The target is a PLAT domain-containing protein from Bacteroidota, and the sequence used here may be a single domain of it.

Target sequence: MQELNDLELSLLEGLTAKYPQLQSHILFLKVSERKATGEGLDVTLEYVVFNNEFDDTNALFSNGENIEIKGLKEGLSYVIDVTMGQITSIEFSTYKEKWDGKLTDFKILKAE

The site is a surface of beta strands and neighbouring loops, with a mix of hydrophobic, polar and acidic side chains. The binder is a helical miniprotein of 69 residues that meets this surface with its first two helices.

Starting binder: SKMEHLVQPIIDKIRRKVKEAVEKGGRASRPFVLKMLNSYLEQYKDDKNKRKVFEETQKMKAEFIKKFP

Backbone model:
Amino acid sequence: MQELNDLELSLLEGLTAKYPQLQSHILFLKVSERKATGEGLDVTLEYVVFNNEFDDTNALFSNGENIEIKGLKEGLSYVIDVTMGQITSIEFSTYKEKWDGKLTDFKILKAE
Amino acid sequence: SKMEHLVQPIIDKIRRKVKEAVEKGGRASRPFVLKMLNSYLEQYKDDKNKRKVFEETQKMKAEFIKKFP
């Protein structure tokens, strides 16, 4: 399994601002898979040695930020999936652009 | 539009999650799916920027209940 990168960490910190009970989860998360989908990237997250109980939170989180990335004209959007208290995935989507799924040289642009 | 770009992936994700839960559990998925959809409805009910997510989730819930009364 792989470590969270800087973009993934930054977005998860945004999630925990709204769901503070999830802040303690970040240290126990690893990436089990990063799957490029042609116009997106599906990041699957897994817990390593997490001993606390999960609550029953269900949310599909996004602050509405656009993510500027080298090579993409319109940038990326994202959705973080929290299911039964677990942070399960981050899914990135382009605006109908082909993309190799590489998260390099990014800048998060505030939406509102 | 930029707002459509932000909301359509959410709608597609919800639809996919319901589909996968039903495929795995059939009728046994009913308590989980209803809890999940009700949580999303609560999340989006006052979000004027994502009203379409709320509306589509309402439709998915109605369809699901019709299939598993």

Each round alters the current lead, meaning the best design so far, and is compared with it. All structures and outcomes are computed predictions, not laboratory measurements.

## Round 1: Lys2

The change is isoleucine in place of the binder's Lys2, which sits at the start of helix 1 and has no lasting contact with the target. It is predicted to be neutral. Isoleucine finds no regular partner either, which probably explains why trading a charge for a hydrophobic group matters so little. The starting design remains the current lead.

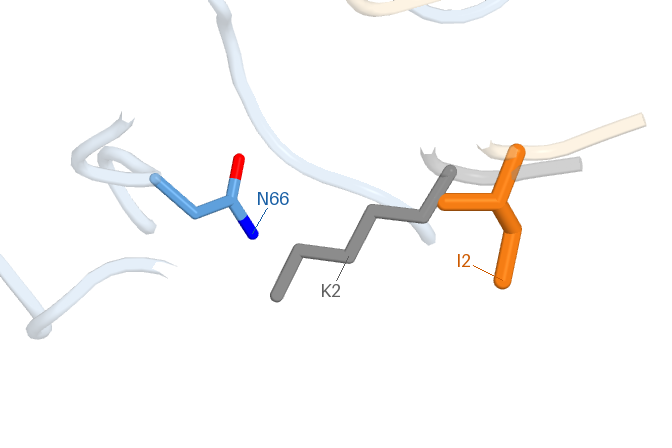
Isoleucine in place of Lys2 near target Asn66, with the old side chain gray, the new one orange and the target residue blue. Here and below, any dashes link polar atoms that lie close in one sampled model; the description keeps to bonds found in a majority of the models.

## Round 2: Lys13 and Tyr40

The binder takes glutamate in place of Lys13 and phenylalanine in place of Tyr40. On helix 1, Lys13 lies against target Leu60, forms salt bridges with Asp81 and Glu91, and hydrogen-bonds to Ser89. On helix 2, Tyr40 rests on target Asn58, Ala59 and Leu60.

Predicted affinity decreases sharply, and the binder can no longer be placed reliably on the target. Glutamate would plausibly be repelled by the target's acidic residues, but this pair alone cannot apportion the damage.

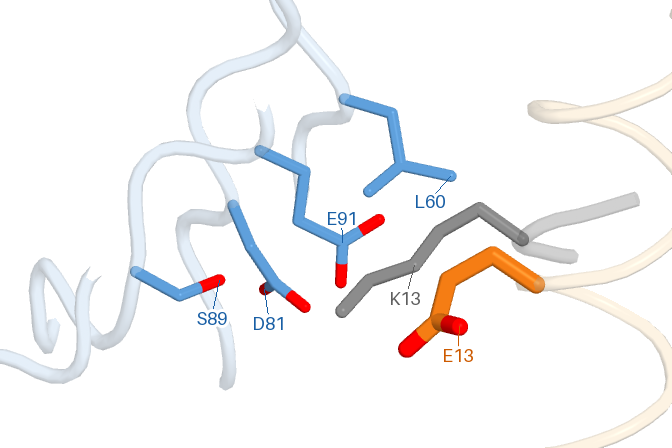
Glutamate in place of Lys13, with target Leu60, Asp81, Ser89 and Glu91.

## Round 3: Tyr40

Phenylalanine in place of Tyr40 now comes alone, removing just the hydroxyl from the ring that covers target Asn58, Ala59 and Leu60. The variant scores far below the current lead. Phenylalanine touches the same residues, so the contacts do not explain the loss. The hydroxyl may suit this partly polar patch, although no hydrogen bond is seen for it.

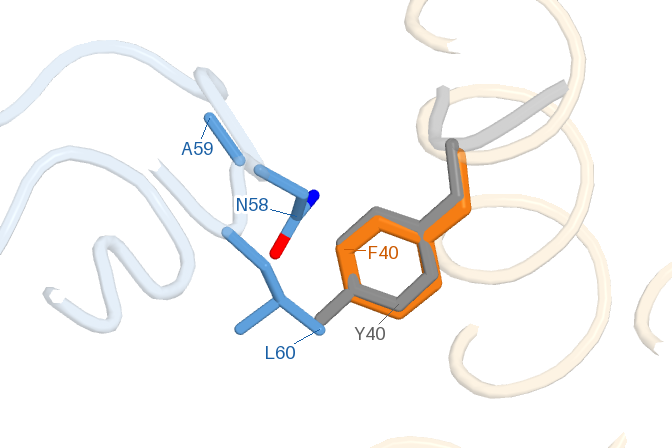
Phenylalanine in place of Tyr40, with target Asn58, Ala59 and Leu60.

## Round 4: Tyr40

Methionine in place of Tyr40 offers the same patch a flexible, unbranched side chain. This is predicted to be deleterious, though less so than phenylalanine. Methionine also reaches target Asn58, Ala59 and Leu60, suggesting that hydrophobic coverage alone does not reproduce what tyrosine provides.

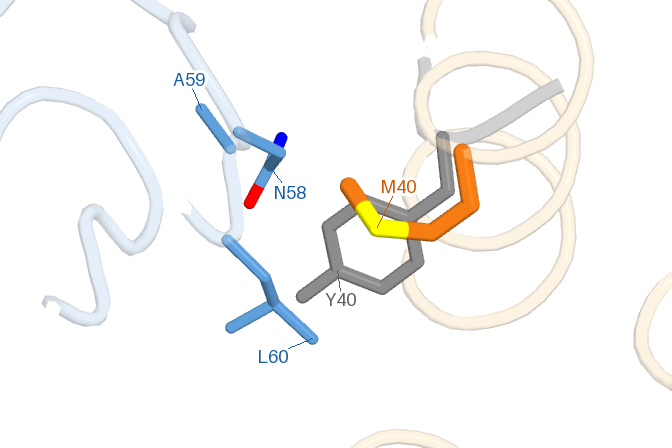
Methionine in place of Tyr40, with target Asn58, Ala59 and Leu60.

## Round 5: His5 and Lys17

Helix 1 receives valine in place of His5 and asparagine in place of Lys17. The histidine touches target Thr94 and Tyr95, while the lysine forms a salt bridge with target Asp81 and a hydrogen bond to Thr83.

The pair scores about level with the current lead and is not kept. Valine still meets Tyr95, and asparagine hydrogen-bonds to Asp81. Each may preserve enough of the old role, or their effects may offset one another.

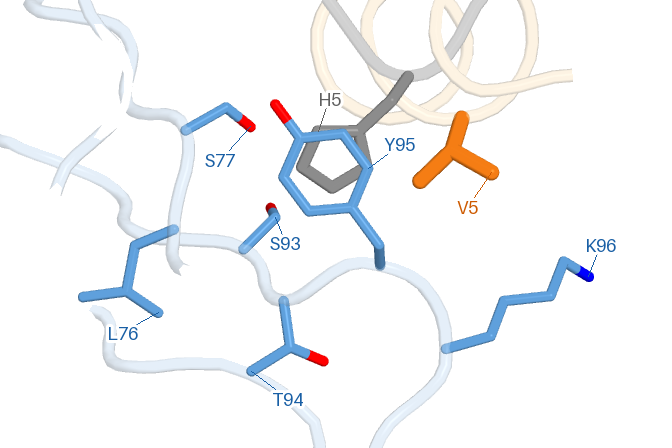
Valine in place of His5, with target residues including Thr94 and Tyr95.

## Round 6: Ser39 and Tyr40

This round puts leucine in place of both Ser39 and Tyr40 on helix 2. The serine touches target Asn58, beside the tyrosine's patch. The modelled interface deteriorates severely.

The binder's Leu39 still meets Asn58, whereas Leu40 reaches only target Ala59 and Leu60. Losing tyrosine could be enough to explain the result, so the effect of Leu39 remains unknown.

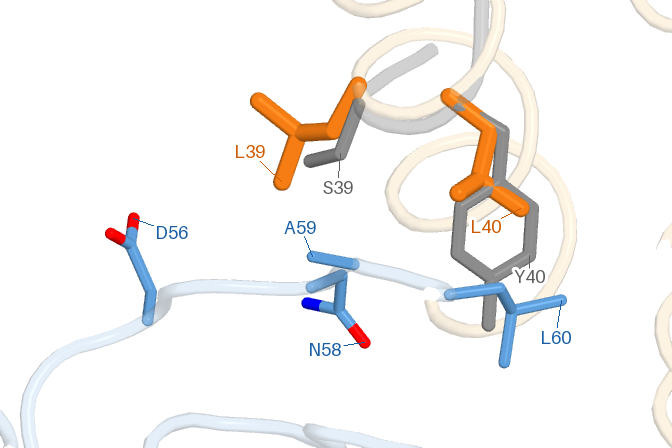
Leucine in place of both Ser39 and Tyr40, with target Asp56, Asn58, Ala59 and Leu60.

## Round 7: Ser39

Glycine in place of Ser39 removes the small side chain lying against target Asn58. Predicted affinity is essentially unchanged, and serine stays. Glycine only grazes Asn58, so the serine's contact appears to contribute little.

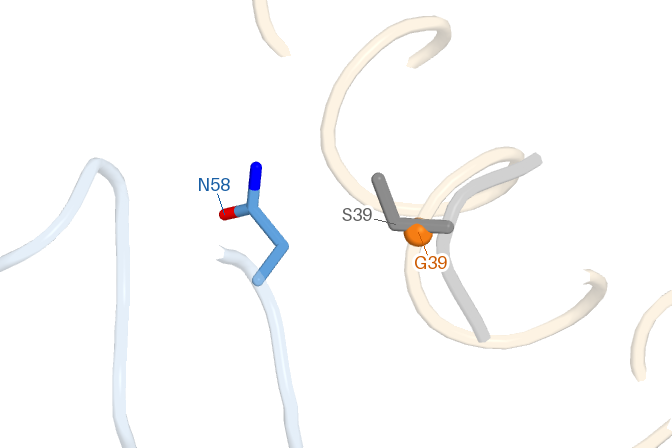
Glycine in place of Ser39, beside target Asn58.

## Round 8: Lys17

The change is threonine in place of Lys17, the binder's partner for target Asp81 and Thr83. It is predicted to impair binding. Threonine makes no persistent contact with the target and is probably too short to bridge the gap. Since asparagine reaches Asp81 in the neutral pair of round 5, a polar link to that residue may matter more than the charge itself.

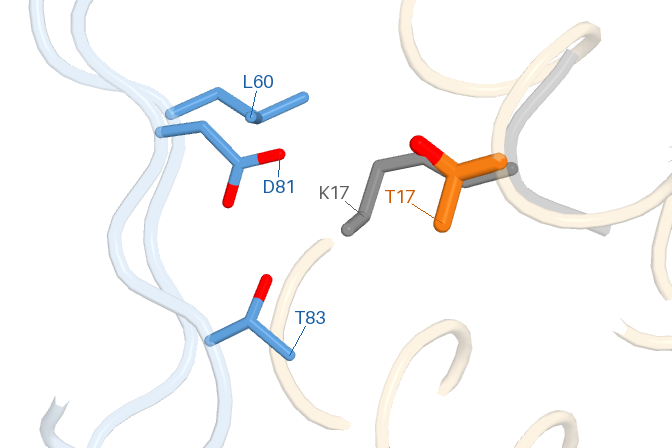
Threonine in place of Lys17, with target Leu60, Asp81 and Thr83.

## Round 9: Gln43

Helix 2 takes tyrosine in place of Gln43, which touches target Ala59 and hydrogen-bonds to the backbone of Leu60. Predicted affinity decreases. Tyrosine keeps Ala59 and extends to target Lys18 and Tyr19, but the backbone bond is gone. The wider contact apparently does not repay the loss of a well-placed amide against the strand.

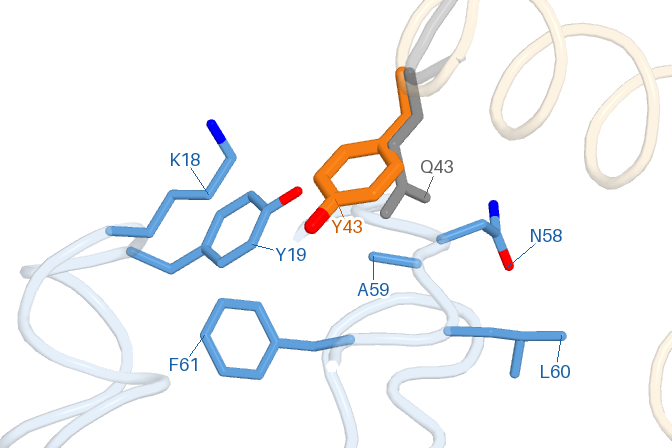
Tyrosine in place of Gln43, with target residues including Lys18, Tyr19, Ala59 and Leu60.

## Round 10: Ser39

Threonine in place of Ser39 adds a methyl group where the binder touches target Asn58. The variant scores below the current lead. The Asn58 contact persists, and binder Lys2 even gains one with target Tyr95, so the contacts give no clear reason. Because glycine is tolerated here, one possibility is that a branched side chain fits poorly in this spot.

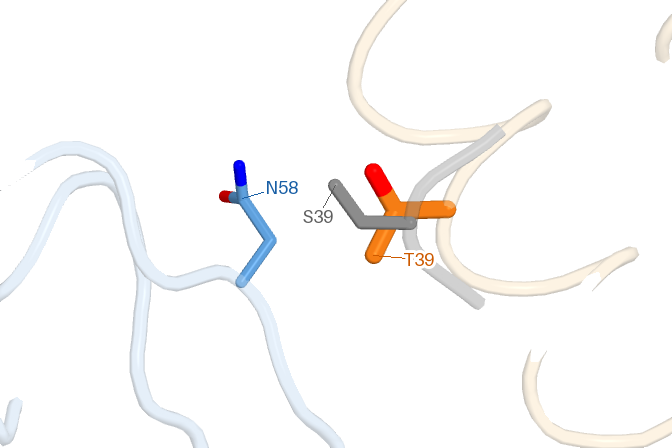
Threonine in place of Ser39, beside target Asn58.

## Round 11: Ile14

Valine in place of Ile14 shortens a helix 1 side chain that rests on target Leu60. The change is predicted to be beneficial, and this variant becomes the current lead.

Valine still touches Leu60, so no new partner accounts for the gain. Having one carbon fewer may let the helix settle more comfortably over the leucine while keeping the contact hydrophobic.

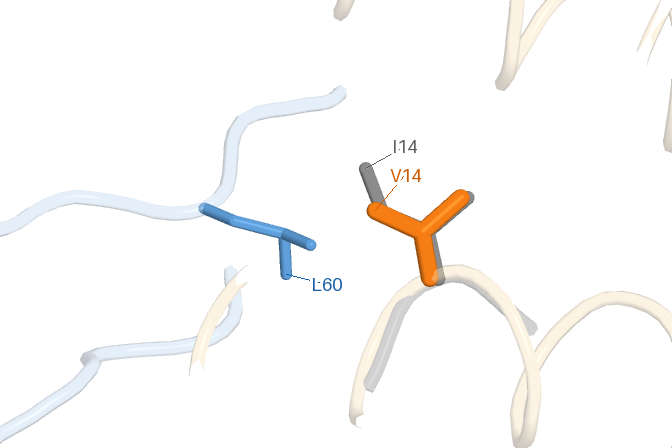
Valine in place of Ile14, beside target Leu60.

## Round 12: His5 and Tyr40

With Val14 carried forward, the binder takes methionine in place of His5 and asparagine in place of Tyr40. In the current lead, the histidine touches target Ser77, Thr94 and Tyr95, and the tyrosine still covers target Asn58 through Leu60. The modelled interface deteriorates.

Methionine lies along target Glu74 through Ser77 and against Tyr95, with a backbone hydrogen bond to Ser77, but asparagine only brushes Leu60. Binder Ile10, Phe32 and Lys35 also lose their packing against target Leu60, Met84 and Asp56, respectively. Earlier rounds make the missing tyrosine the likelier cause, though neither change is isolated.

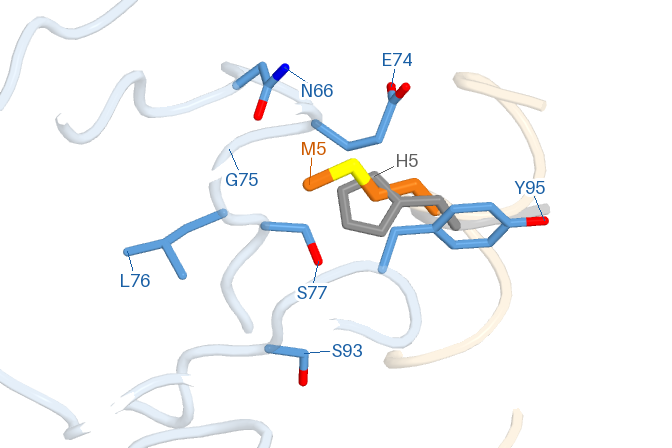
Methionine in place of His5, with target residues including Glu74, Ser77 and Tyr95.

## Round 13: His5

Serine in place of His5 removes the ring that meets target Ser77, Thr94 and Tyr95. This is predicted to be deleterious. Serine retains only Tyr95; elsewhere, binder Leu6 leaves target Gly64 and binder Ile10 gains target Val79. Valine also touches only Tyr95 in the neutral pair of round 5, so serine's shortcoming may be its smaller nonpolar surface.

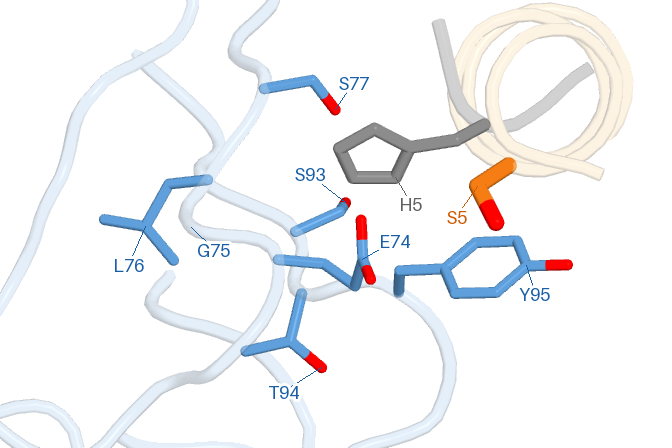
Serine in place of His5, with target residues including Ser77, Thr94 and Tyr95.

## Round 14: Pro9 and Met60

The binder receives glutamine in place of Pro9 and isoleucine in place of Met60. The proline, in helix 1, touches target Ser93, while the methionine, in helix 3, has no regular target partner. Predicted affinity increases, and both changes join Val14 in the current lead.

Glutamine lies against target Val79 and Ser93 and hydrogen-bonds to Ser77 and the backbone of Glu91. Binder Lys2 now engages target Asn66 and Glu74, while binder His5, Leu6 and Val14 lose their packing against target Thr94, Gly64 and Leu60, respectively.

Glutamine is the more plausible contributor, since it adds polar bonds and replaces a residue that tends to distort helices. The binder's Ile60 stays out of the interface but could act through the fold, and the two effects cannot be separated.

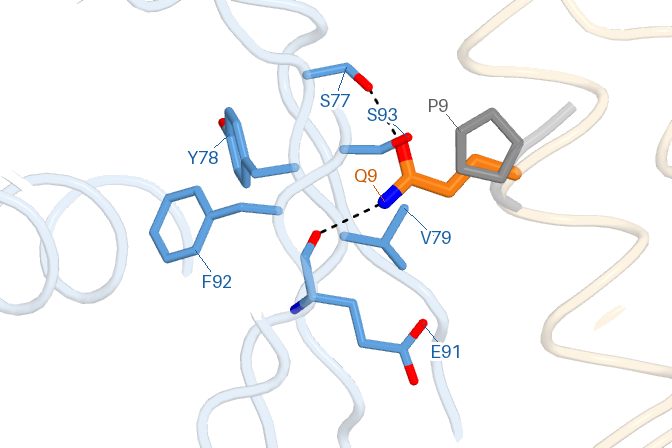
Glutamine in place of Pro9, with target residues including Ser77, Val79, Glu91 and Ser93.

## Round 15: Ser39

Glycine in place of Ser39 returns on the updated lead, where serine still touches target Asn58. It is again predicted to be neutral and is not kept. Contact with Asn58 becomes marginal, and binder Met36 picks up target Thr83. The serine side chain thus seems dispensable in both backgrounds.

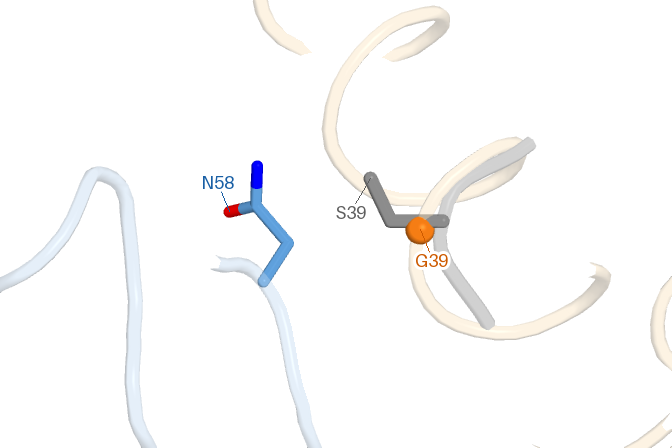
Glycine in place of Ser39, next to target Asn58.

## Round 16: Lys2 and Lys35

The changes are valine in place of Lys2 and tyrosine in place of Lys35. The binder's Lys2 now touches target Asn66 and Tyr95 and holds Glu74 through a salt bridge and a hydrogen bond to its backbone. Lys35, on helix 2, touches target Met84 and forms a salt bridge with Asp56.

The variant scores about the same as the current lead, which stays. Valine only skims Asn66, but tyrosine keeps Met84 and hydrogen-bonds to Asp56, and binder His5 gains a hydrogen bond to target Ser77. These bonds may compensate for the lost salt bridges.

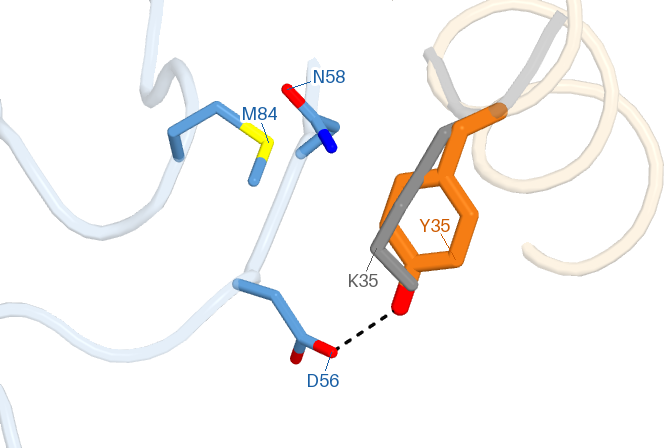
Tyrosine in place of Lys35, with target Asp56, Asn58 and Met84.

## Round 17: Ile10 and Lys35

The binder takes arginine in place of Ile10, a helix 1 contact for target Leu60, and glutamate in place of Lys35, the partner of target Asp56 and Met84. Together they are predicted to impair binding.

Arginine keeps Leu60 and hydrogen-bonds to its backbone. Glutamate still touches Met84 but brings a negative charge close to Asp56, and several contacts shift elsewhere, mostly along helix 1. Repulsion is a likely cause, although placing charged arginine against a leucine may also carry a cost.

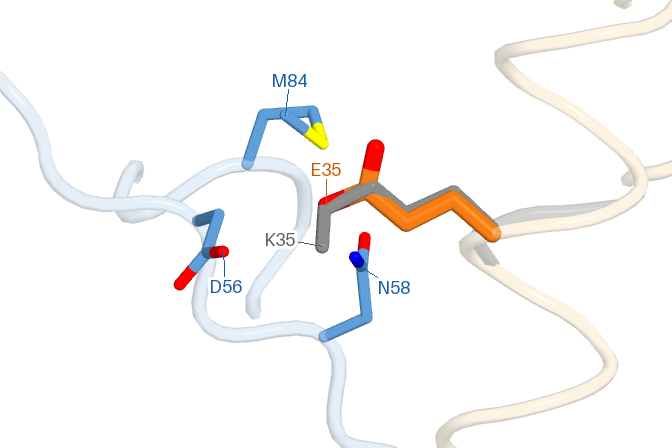
Glutamate in place of Lys35, with target Asp56, Asn58 and Met84.

## The resulting design

The best design overall is that of round 14, with glutamine in place of Pro9, valine in place of Ile14 and isoleucine in place of Met60. It scores far above the start, and its interface is predicted with confidence.

Final binder: SKMEHLVQQIIDKVRRKVKEAVEKGGRASRPFVLKMLNSYLEQYKDDKNKRKVFEETQKIKAEFIKKFP

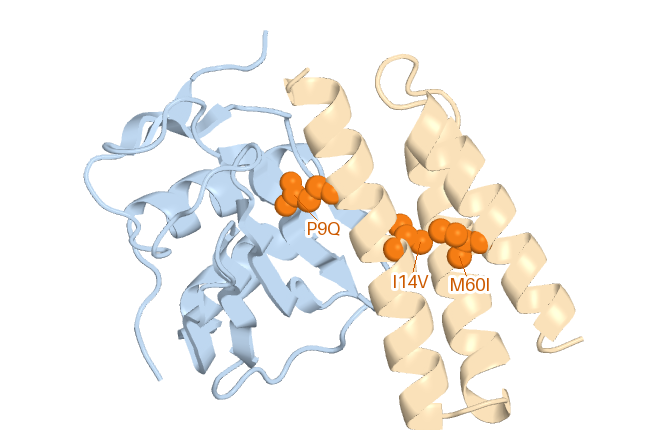
The whole final complex, with the target pale blue, the binder pale orange and the side chains that differ from the start as orange spheres.

## What the target wants

On binder helix 1, the predictions favor long, positive side chains facing target Asp81 and Glu91, supplied by Lys13, Arg16 and Lys17. Near target Leu60, the best design has hydrophobic Ile10, and valine is preferred to isoleucine at position 14. Gln9 adds hydrogen bonds to the target's strands, though its predicted benefit is seen only alongside Ile60.

On binder helix 2, they favor tyrosine at position 40, over target Asn58 through Leu60, and glutamine at 43 to bond with the strand backbone. Position 35 appears to want a side chain that can pair with target Asp56 through charge or a hydrogen bond. Position 39 suits serine or glycine, and position 2 is comparatively permissive.

The predictions argue against replacing binder Tyr40, even with phenylalanine, and against serine at 5, threonine at 17 or 39, and tyrosine at 43. On the less direct evidence of paired changes, they also disfavor acidic side chains at 13 and 35, where the target already presents negative charge.